# Mutating an antibody Fv against a Cro/Cl family transcriptional regulator

The target was a Cro/Cl family transcriptional regulator: MDLKTYLAAERGRLVALSRAIDAHASDVSRWASGERPVPIPFGLPIERETGGQVTRLEMFSPLVIKRVWPELAEAKEGA

The starting Fv, with VH and VL each numbered sequentially: VH: EVQLVQSGAEVKKPGASVKVSCKASGYTFTDYEMHWVRQAPGQGLEWIGGIIPKLEIVYYRRKFQGRVTMTADTSTSTVYMELSSLRSEDTAVYYCARLGVDENLSPYAFGYWGQGTLVTVSS VL: DVQVTQSPSSLSASVGDRVTITCRSSQSLLDSDGKNRLSWYLHKPGKAPQLLIYDGTSRASGVPDRFSGSGSGTDFTLTISSLQPEDFATYYCLQDYGPSMTFGQGTKVEIK

Predicted complex (target, then binder):
């Protein structure tokens, strides 16, 4: 699911996620709104903290995935 | 300095609706969640719900689901809470409260509160 | 829903007394970041609630040293080491762990 949908599904997720990944809640909300892209260093932390509900494949373009996480581009099973 | 200023007291009849405003100043409005808490006479504090203004995402306590609507106006830095189908037990002081005590990672507390708005529901 | 229960519901005390109020949660409030999602508030009639303690044990800015929070998980305590005239009020704990935020029922501290 995308980050905004993840945050909307349950109260307290914005605050909990921001603290767990050491980011300001305002930055996470900007990423979720699409005002700013998710920074690459936060990609895996967000995926891990959401228990895989928000994936790097959902957060980043195929070009970014191919360049930064080529193992994900090659390990695709069709999603 | 952070300030939350609420609209004035309201007197309503059963079945009516009320809309309470909370104007924020002294901080970046869209950076923090805004929540609503009430206290009926002789009762404790009760959380009603909250809003993430930047995303316009709302969360309501189940007992208020279907009767409460929370909105935000970013251009005026104001949050609204509308409660419909009013009953006598909705008589209470209604507070807005900002979730967060500072700009750091301390968001699990209501650090700043509005002055309260008395809503009286009487026949 | 996560429930929190305060004890006692009320107490009578004199200026200078040590006061202890407890808050027990139906489930652990300890979050993955190692902090408890519990806060304490003071409330007087005609005034807005005031934050005293956040994250279970951290004193909010401007709150006097006589207020302290302790505990973790399910059991939390607010202590007022030497009660002052301005401390006669109702005290609430709040859990922020569950899908709904839940206040305790309150503890009224009255002058003896």
């Amino acid at each position: 699911m995308d980050l905004k949908t993840y945050l909307a599904a349950e109260r307290g997720r914005l605050v909990a996620l921001s603290r767990a990944i050491d980011a300001h809640a305002s930055d996470v909300s900007r990423w979720a709104s699409g005002e700013r892209p998710v920074p690459i260093p936060f990609g895996l932390p967000i995926e891990r903290e959401t228990g895989g509900q928000v994936t790097r494949l959902e957060m980043f373009s195929p070009l970014v995935i191919k360049r930064v996480w080529p193992e994900l581009a090659e390990a695709k099973e069709g999603a | 300095e952070v300030q939350l200023v609420q609209s004035g007291a309201e007197v309503k009849k059963p079945g009516a609706s009320v809309k309470v405003s909370c104007k924020a100043s002294g901080y970046t409005f869209t950076d923090y969640e805004m929540h609503w808490v009430r206290q009926a006479p002789g009762q404790g504090l009760e959380w009603i719900g909250g809003i993430i203004p930047k995303l316009e995402i709302v969360y309501y306590r189940r007992k208020f689901q279907g009767r409460v609507t929370m909105t935000a106006d970013t251009s005026t830095s104001t949050v609204y809470m509308e409660l419909s189908s009013l009953r006598s037990e909705d008589t209470a002081v209604y507070y807005c409260a900002r979730l967060g005590v500072d700009e750091n990672l301390s968001p699990y507390a209501f650090g700043y509160w509005g002055q309260g708005t008395l809503v009286t529901v009487s026949s | 829903d996560v429930q929190v229960t305060q004890s006692p519901s009320s107490l009578s005390a004199s200026v200078g007394d040590r006061v202890t109020i407890t808050c027990r949660s139906s489930q652990s409030l300890l979050d993955s970041d190692g902090k408890n999602r519990l806060s304490w508030y003071l409330h007087k009639p005609g005034k807005a609630p005031q934050l005293l303690i956040y994250d279970g044990t951290s004193r909010a800015s401007g709150v006097p040293d006589r207020f302290s929070g302790s505990g973790s998980g399910t059991d939390f305590t607010l202590t007022i080491s030497s009660l002052q005239p301005e401390d006669f009020a109702t005290y609430y704990c709040l859990q922020d762990y569950g899908p709904s935020m839940t206040f305790g029922q309150g503890t009224k501290v009255e002058i003896k």

All structures and binding effects here were computed rather than measured, and may be mistaken.

## Round 1: VL R37N + VL M101D

VL R37 in CDR-L1 rested against the target's A16, and VL M101 in CDR-L3 against its R11 (target residues carry no chain prefix). The modelled interface deteriorated, and no reliable pose emerged. Putting an acid near an arginine was not enough, perhaps because methionine's packing mattered more.

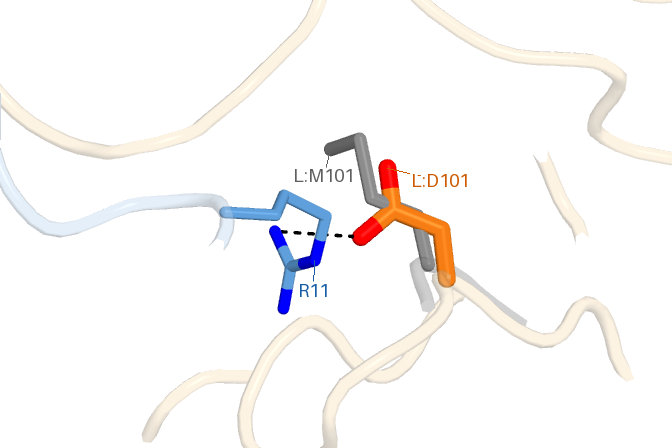
VL M101D beside target R11, with the old side chain gray, the new one orange and target residues blue. Here and below, any dashes link polar atoms that lie close in one sampled model; the text goes by what most predictions agree on, which may be fewer bonds.

## Round 2: VH P107F + VL R37I

VH P107 in CDR-H3 touched V15, while VL R37 touched A16. This pair was expected to reduce affinity sharply. The binding pose became uncertain, possibly because replacing a compact, rigid proline with a bulky aromatic disturbed the loop.

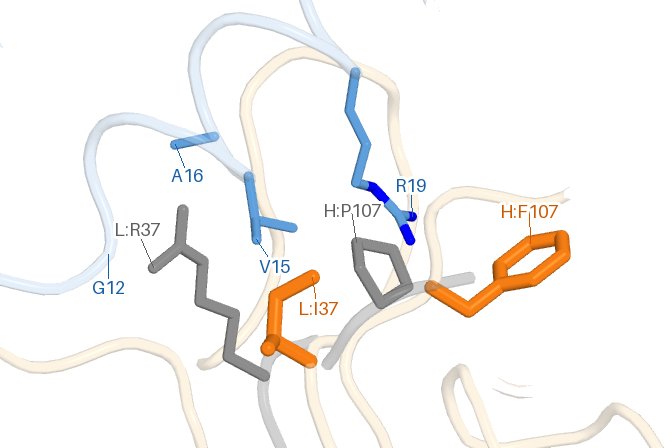
VH P107F + VL R37I near target G12, V15, A16 and R19.

## Round 3: VL P99E + VL M101F

Both CDR-L3 residues met R11, VL P99 through a backbone hydrogen bond and VL M101 through packing. Predicted affinity fell, with no dependable placement of the Fv. Either a looser backbone or a stiffer side chain could have spoiled the fit around R11.

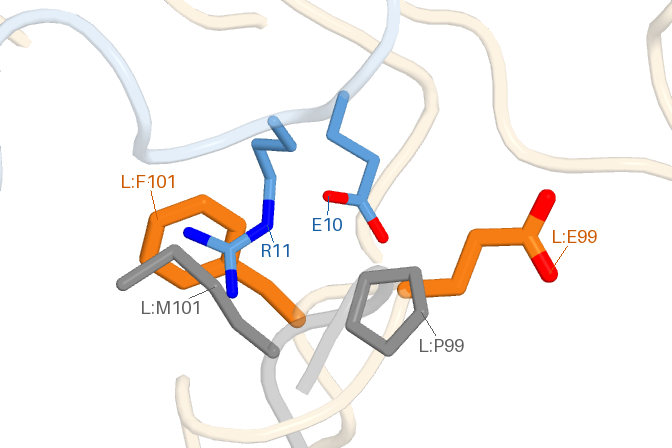
VL P99E + VL M101F near target E10 and R11.

## Round 4: VL S32K + VL M101W

VL S32 in CDR-L1 only grazed E49, whereas VL M101 lay against R11. The modelled interface deteriorated badly and the pose was unresolved. Tryptophan may have crowded R11, though the lysine could also have contributed.

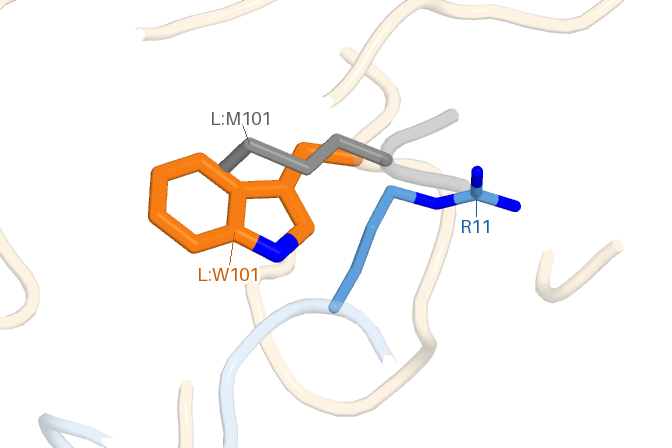
VL M101W beside target R11.

## Round 5: VH I52D + VL P99E

VH I52 in CDR-H2 made a hydrophobic contact with L14, and VL P99 hydrogen-bonded to R11. A large loss of affinity was predicted. No trustworthy structure showed why, but burying a carboxylate against leucine is usually costly.

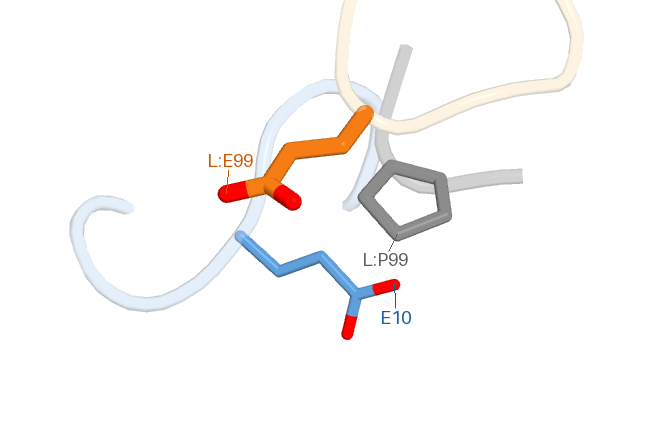
VL P99E beside target E10.

## Round 6: VH K54L + VH S106P

VH K54 in CDR-H2 touched S29 and formed a salt bridge with E35, but sat close to the similarly charged R30. VH S106 in CDR-H3 brushed R19. The modelled interface improved, and this variant became the template.

VH L54 packed against S29, R30 and S33, while VH P106 only skimmed V15, R19 and A25. Elsewhere, VH I57 gained contact with L7, VL K35 no longer lay near R19, and VL D96 lost its salt bridge to R11. Replacing repulsion with packing at R30 plausibly outweighed the lost bridges, although proline may also have helped by stiffening CDR-H3.

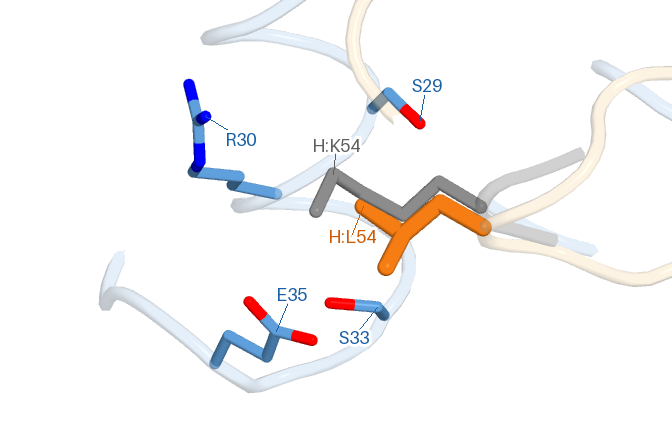
VH K54L among target S29, R30, S33 and E35.

## Round 7: VH Y59D + VH Y108E

VH Y59 in CDR-H2 hydrogen-bonded to the L7 backbone and covered A8, E10 and R11. VH Y108 in CDR-H3 bonded to the A16 backbone and lay across V15 and R19. Expected affinity dropped steeply, and no clear pose remained. Small acids probably could not replace these broad aromatic surfaces.

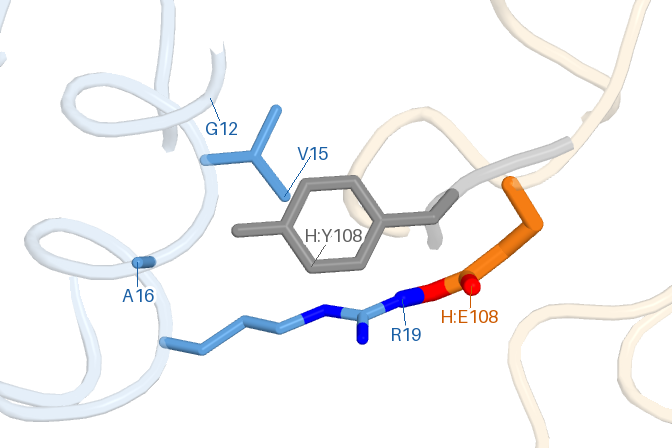
VH Y108E near target G12, V15, A16 and R19.

## Round 8: VL D33F + VL Y97I

VL D33 in CDR-L1 formed a salt bridge with R19, and VL Y97 in CDR-L3 had marginal contact with R11. The mutations were expected to enhance affinity, so both entered the template.

VL F33 lay against R19 and A20, while VL I97 stayed peripheral. The ring may have suited the nonpolar parts of this helix, and R19 already had another acidic partner in VL D55. Neither mutation was tested alone.

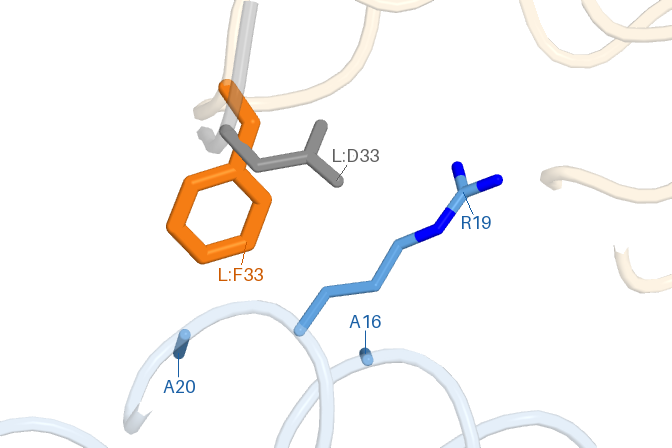
VL D33F near target A16, R19 and A20.

## Round 9: VH L55H + VL M101Q

VH L55 in CDR-H2 nestled among K4, S29, A32 and S33, with a backbone hydrogen bond to K4. VL M101 still touched R11. Together the mutations made the modelled interface much worse, leaving the pose in doubt. Both added polarity where nonpolar packing seemed preferable.

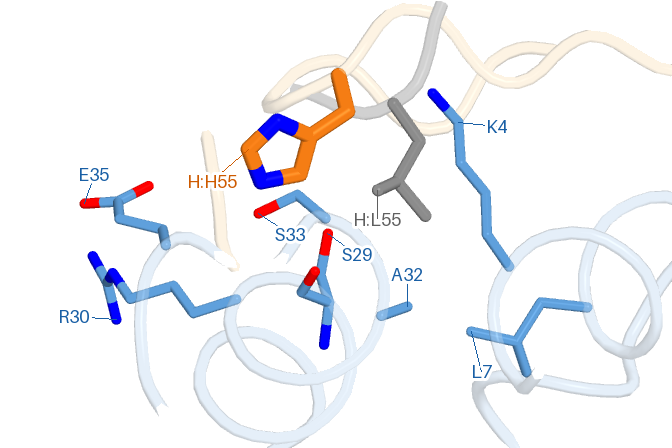
VH L55H among target K4, S29, A32, S33 and their neighbours.

## Round 10: VH T30M + VH L55V + VH Y108F

VH T30 in CDR-H1 scarcely reached R30, VH L55 sat between K4 and the S29 helix, and VH Y108 contacted V15, R19 and A25. Affinity was predicted to fall greatly, and the Fv had no settled orientation. Valine may have fitted leucine's space poorly, but the other mutations clouded that reading.

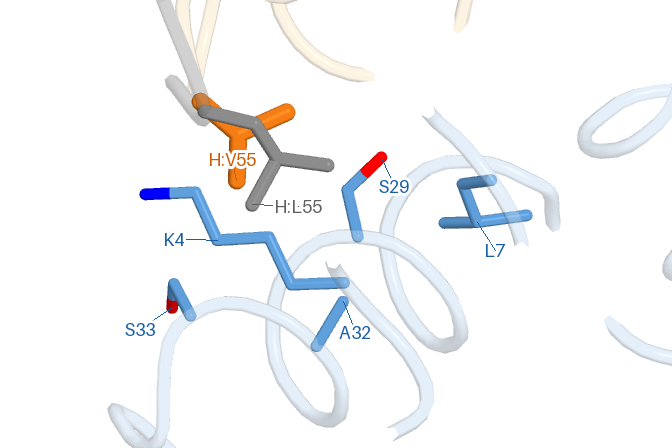
VH L55V among target K4, L7, S29, A32 and S33.

## Round 11: VH D31P + VH Y59L + VH Y108F

VH D31 in CDR-H1 touched S26 and paired with R30. VH Y59 bonded to the L7 backbone, and VH Y108 covered V15, R19 and A25. The modelled interface deteriorated severely, without a credible pose. Each mutation removed a polar group, so lost polar anchoring was a plausible cause.

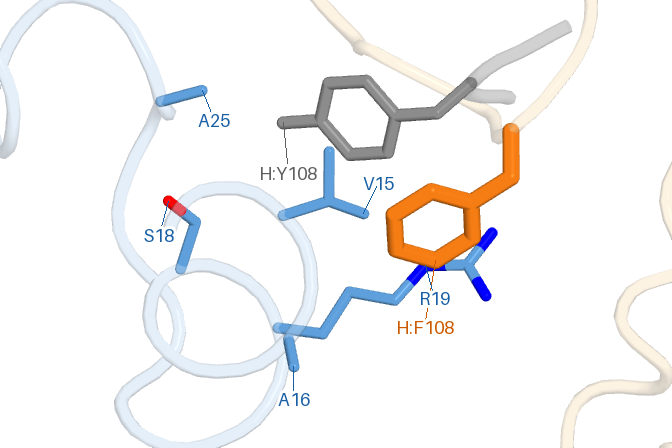
VH Y108F, laid onto the earlier design's pose, near target V15, A16, S18, R19 and A25.

## Round 12: VH L54K + VH Y108W

In the template, VH L54 contacted S29, R30, S33 and E35, and VH Y108 contacted V15, R19 and A25. This combination was expected to reduce affinity.

VH K54 recovered the E35 salt bridge along with the repulsion from R30. VH W108 lost A25, although VH I57 gained K4. The result fitted a preference for leucine beside R30, but tryptophan may have shared the blame.

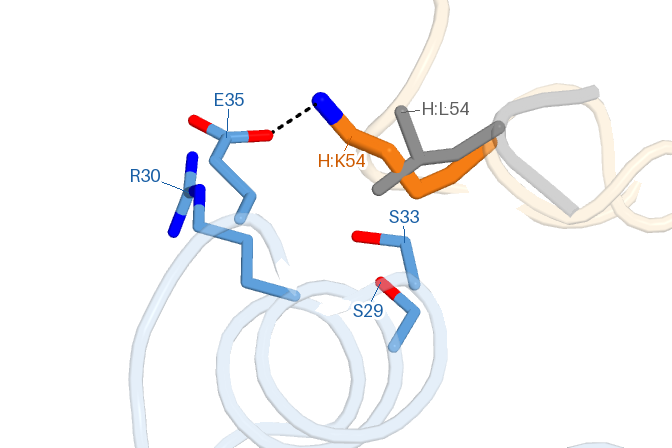
VH L54K among target S29, R30, S33 and E35.

## Round 13: VH Y108F + VL P99D

VH Y108 lay on V15, R19 and A25, while VL P99 made its backbone bond to R11. Predicted affinity declined sharply.

VH F108 exchanged A25 for A16, VL D99 kept the bond, and VH E33 picked up L14. These modest shifts did not explain so large a loss.

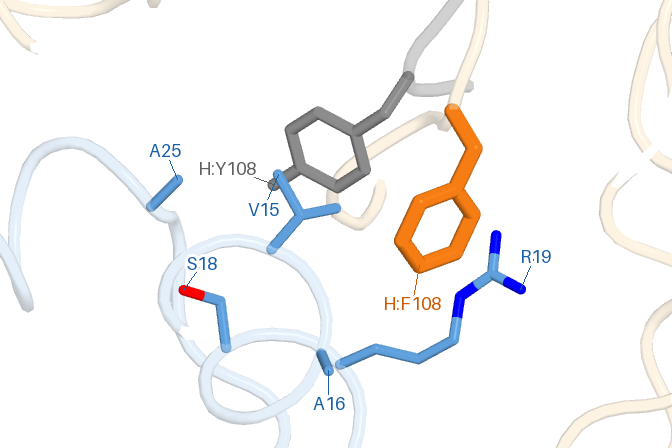
VH Y108F near target V15, A16, S18, R19 and A25.

## Round 14: VH N104R + VH L105E + VH G111A

In CDR-H3, VH N104 and VH L105 both touched H24, the former also through a backbone hydrogen bond. VH G111 had no persistent target contact. The modelled interface improved, and all three mutations joined the template.

None of the new residues held a steady target contact. Instead, VH E103 gained a salt bridge with R19, VH V101 met A25, and VH T30 hydrogen-bonded to R30. VL R37 lost an unfavorable proximity to R19, while VH Y108 gave up A25 and VL F33 gave up R19. The benefit was probably indirect, through a reshaped loop.

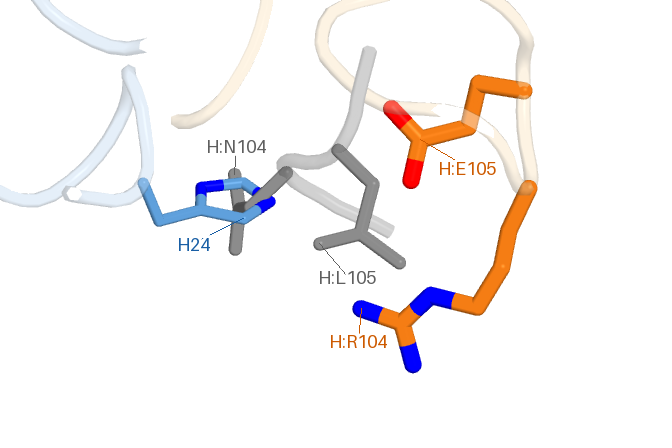
VH N104R + VH L105E near target H24, with the old binder laid onto the new pose.

## Round 15: VH L55I + VH Y108W + VL R37Q

VH L55 contacted K4, S29, A32 and S33, VH Y108 covered V15, A16 and R19, and VL R37 sat near the positive R11. A major reduction in affinity was expected, and the pose could not be established. Any relief of repulsion was apparently outweighed, perhaps by isoleucine's different branching or tryptophan's bulk.

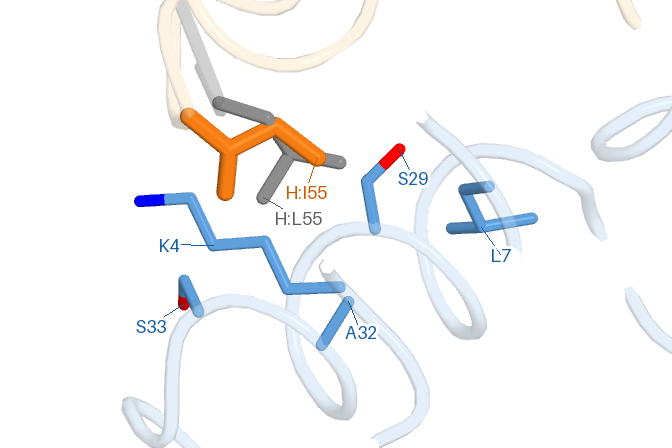
VH L55I among target K4, L7, S29, A32 and S33.

## Round 16: VH D31N + VH Y59F + VL D96W

VH D31 paired with R30, VH Y59 bonded to the L7 backbone, and VL D96 in CDR-L3 had regained its R11 salt bridge. The modelled interface worsened greatly.

VH N31 offered R30 only a hydrogen bond, VH F59 kept its packing but lost the L7 bond, and VL W96 traded charge pairing for packing while retaining its backbone bond. The bridge from VH E103 to R19 also disappeared. These polar losses likely added up.

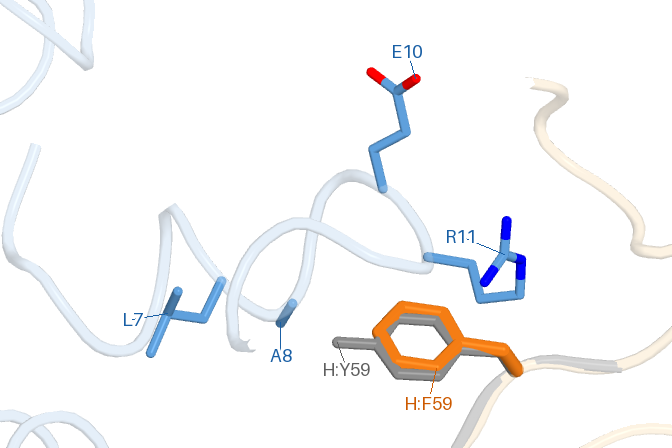
VH Y59F near target L7, A8, E10 and R11.

## Round 17: VH T30Q + VH D31Q

Both residues engaged R30, VH T30 by a hydrogen bond and VH D31 by a salt bridge. The glutamines were expected to reduce affinity substantially.

VH Q30 made no lasting contact, VH Q31 retained only S26, and VH L54 lost S33. Longer, neutral side chains seemed unable to hold R30.

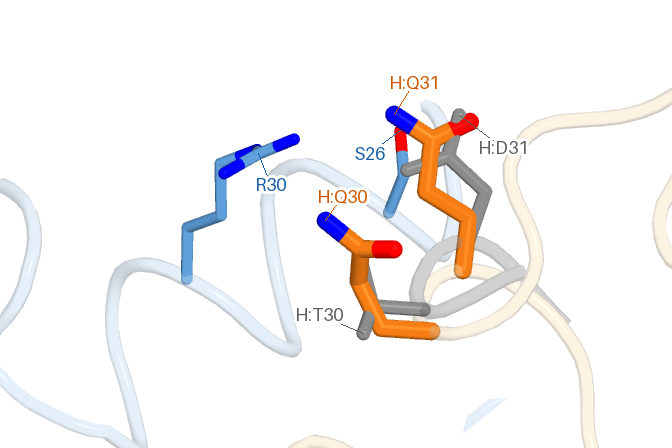
VH T30Q + VH D31Q near target S26 and R30.

## What the target wanted from a binder

The best design was the round 14 template, whose modelled interface was confidently placed and far better than the starting one. It carried VH K54L + N104R + L105E + S106P + G111A and VL D33F + Y97I.

Final sequence: VH: EVQLVQSGAEVKKPGASVKVSCKASGYTFTDYEMHWVRQAPGQGLEWIGGIIPLLEIVYYRRKFQGRVTMTADTSTSTVYMELSSLRSEDTAVYYCARLGVDEREPPYAFAYWGQGTLVTVSS VL: DVQVTQSPSSLSASVGDRVTITCRSSQSLLDSFGKNRLSWYLHKPGKAPQLLIYDGTSRASGVPDRFSGSGSGTDFTLTISSLQPEDFATYYCLQDIGPSMTFGQGTKVEIK

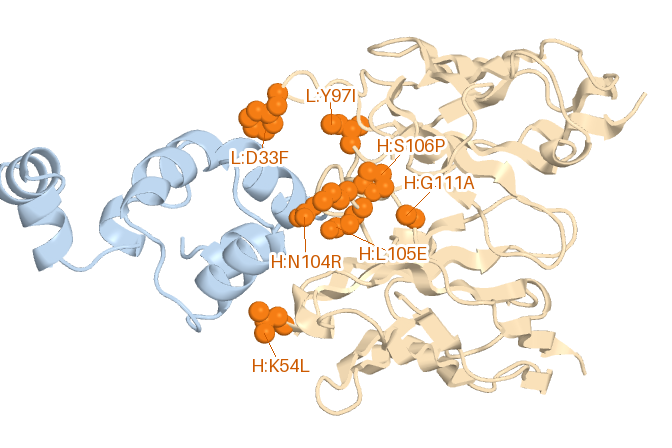
The final complex, with the target pale blue, the binder pale orange and side chains differing from the start as orange spheres.

The predictions favored acidic partners for the target's arginines: VL D96 for R11, VH E103 and VL D55 for R19, and VH D31, supported by VH T30, for R30. R11 was also enclosed by VH W47, VL M101 and backbone bonds from VL G98 and VL P99.

Around those anchors, they favored nonpolar packing from VH I52, VH L54, VH L55 and VL F33, plus the tyrosines VH Y59 and VH Y108. They argued against a positive charge beside R30, acids on packing surfaces, and removing the interface prolines. Even conservative replacements of VH L55 or either tyrosine appeared only in variants with lower predicted affinity. Since mutations always came in groups, each single-position preference remained an inference.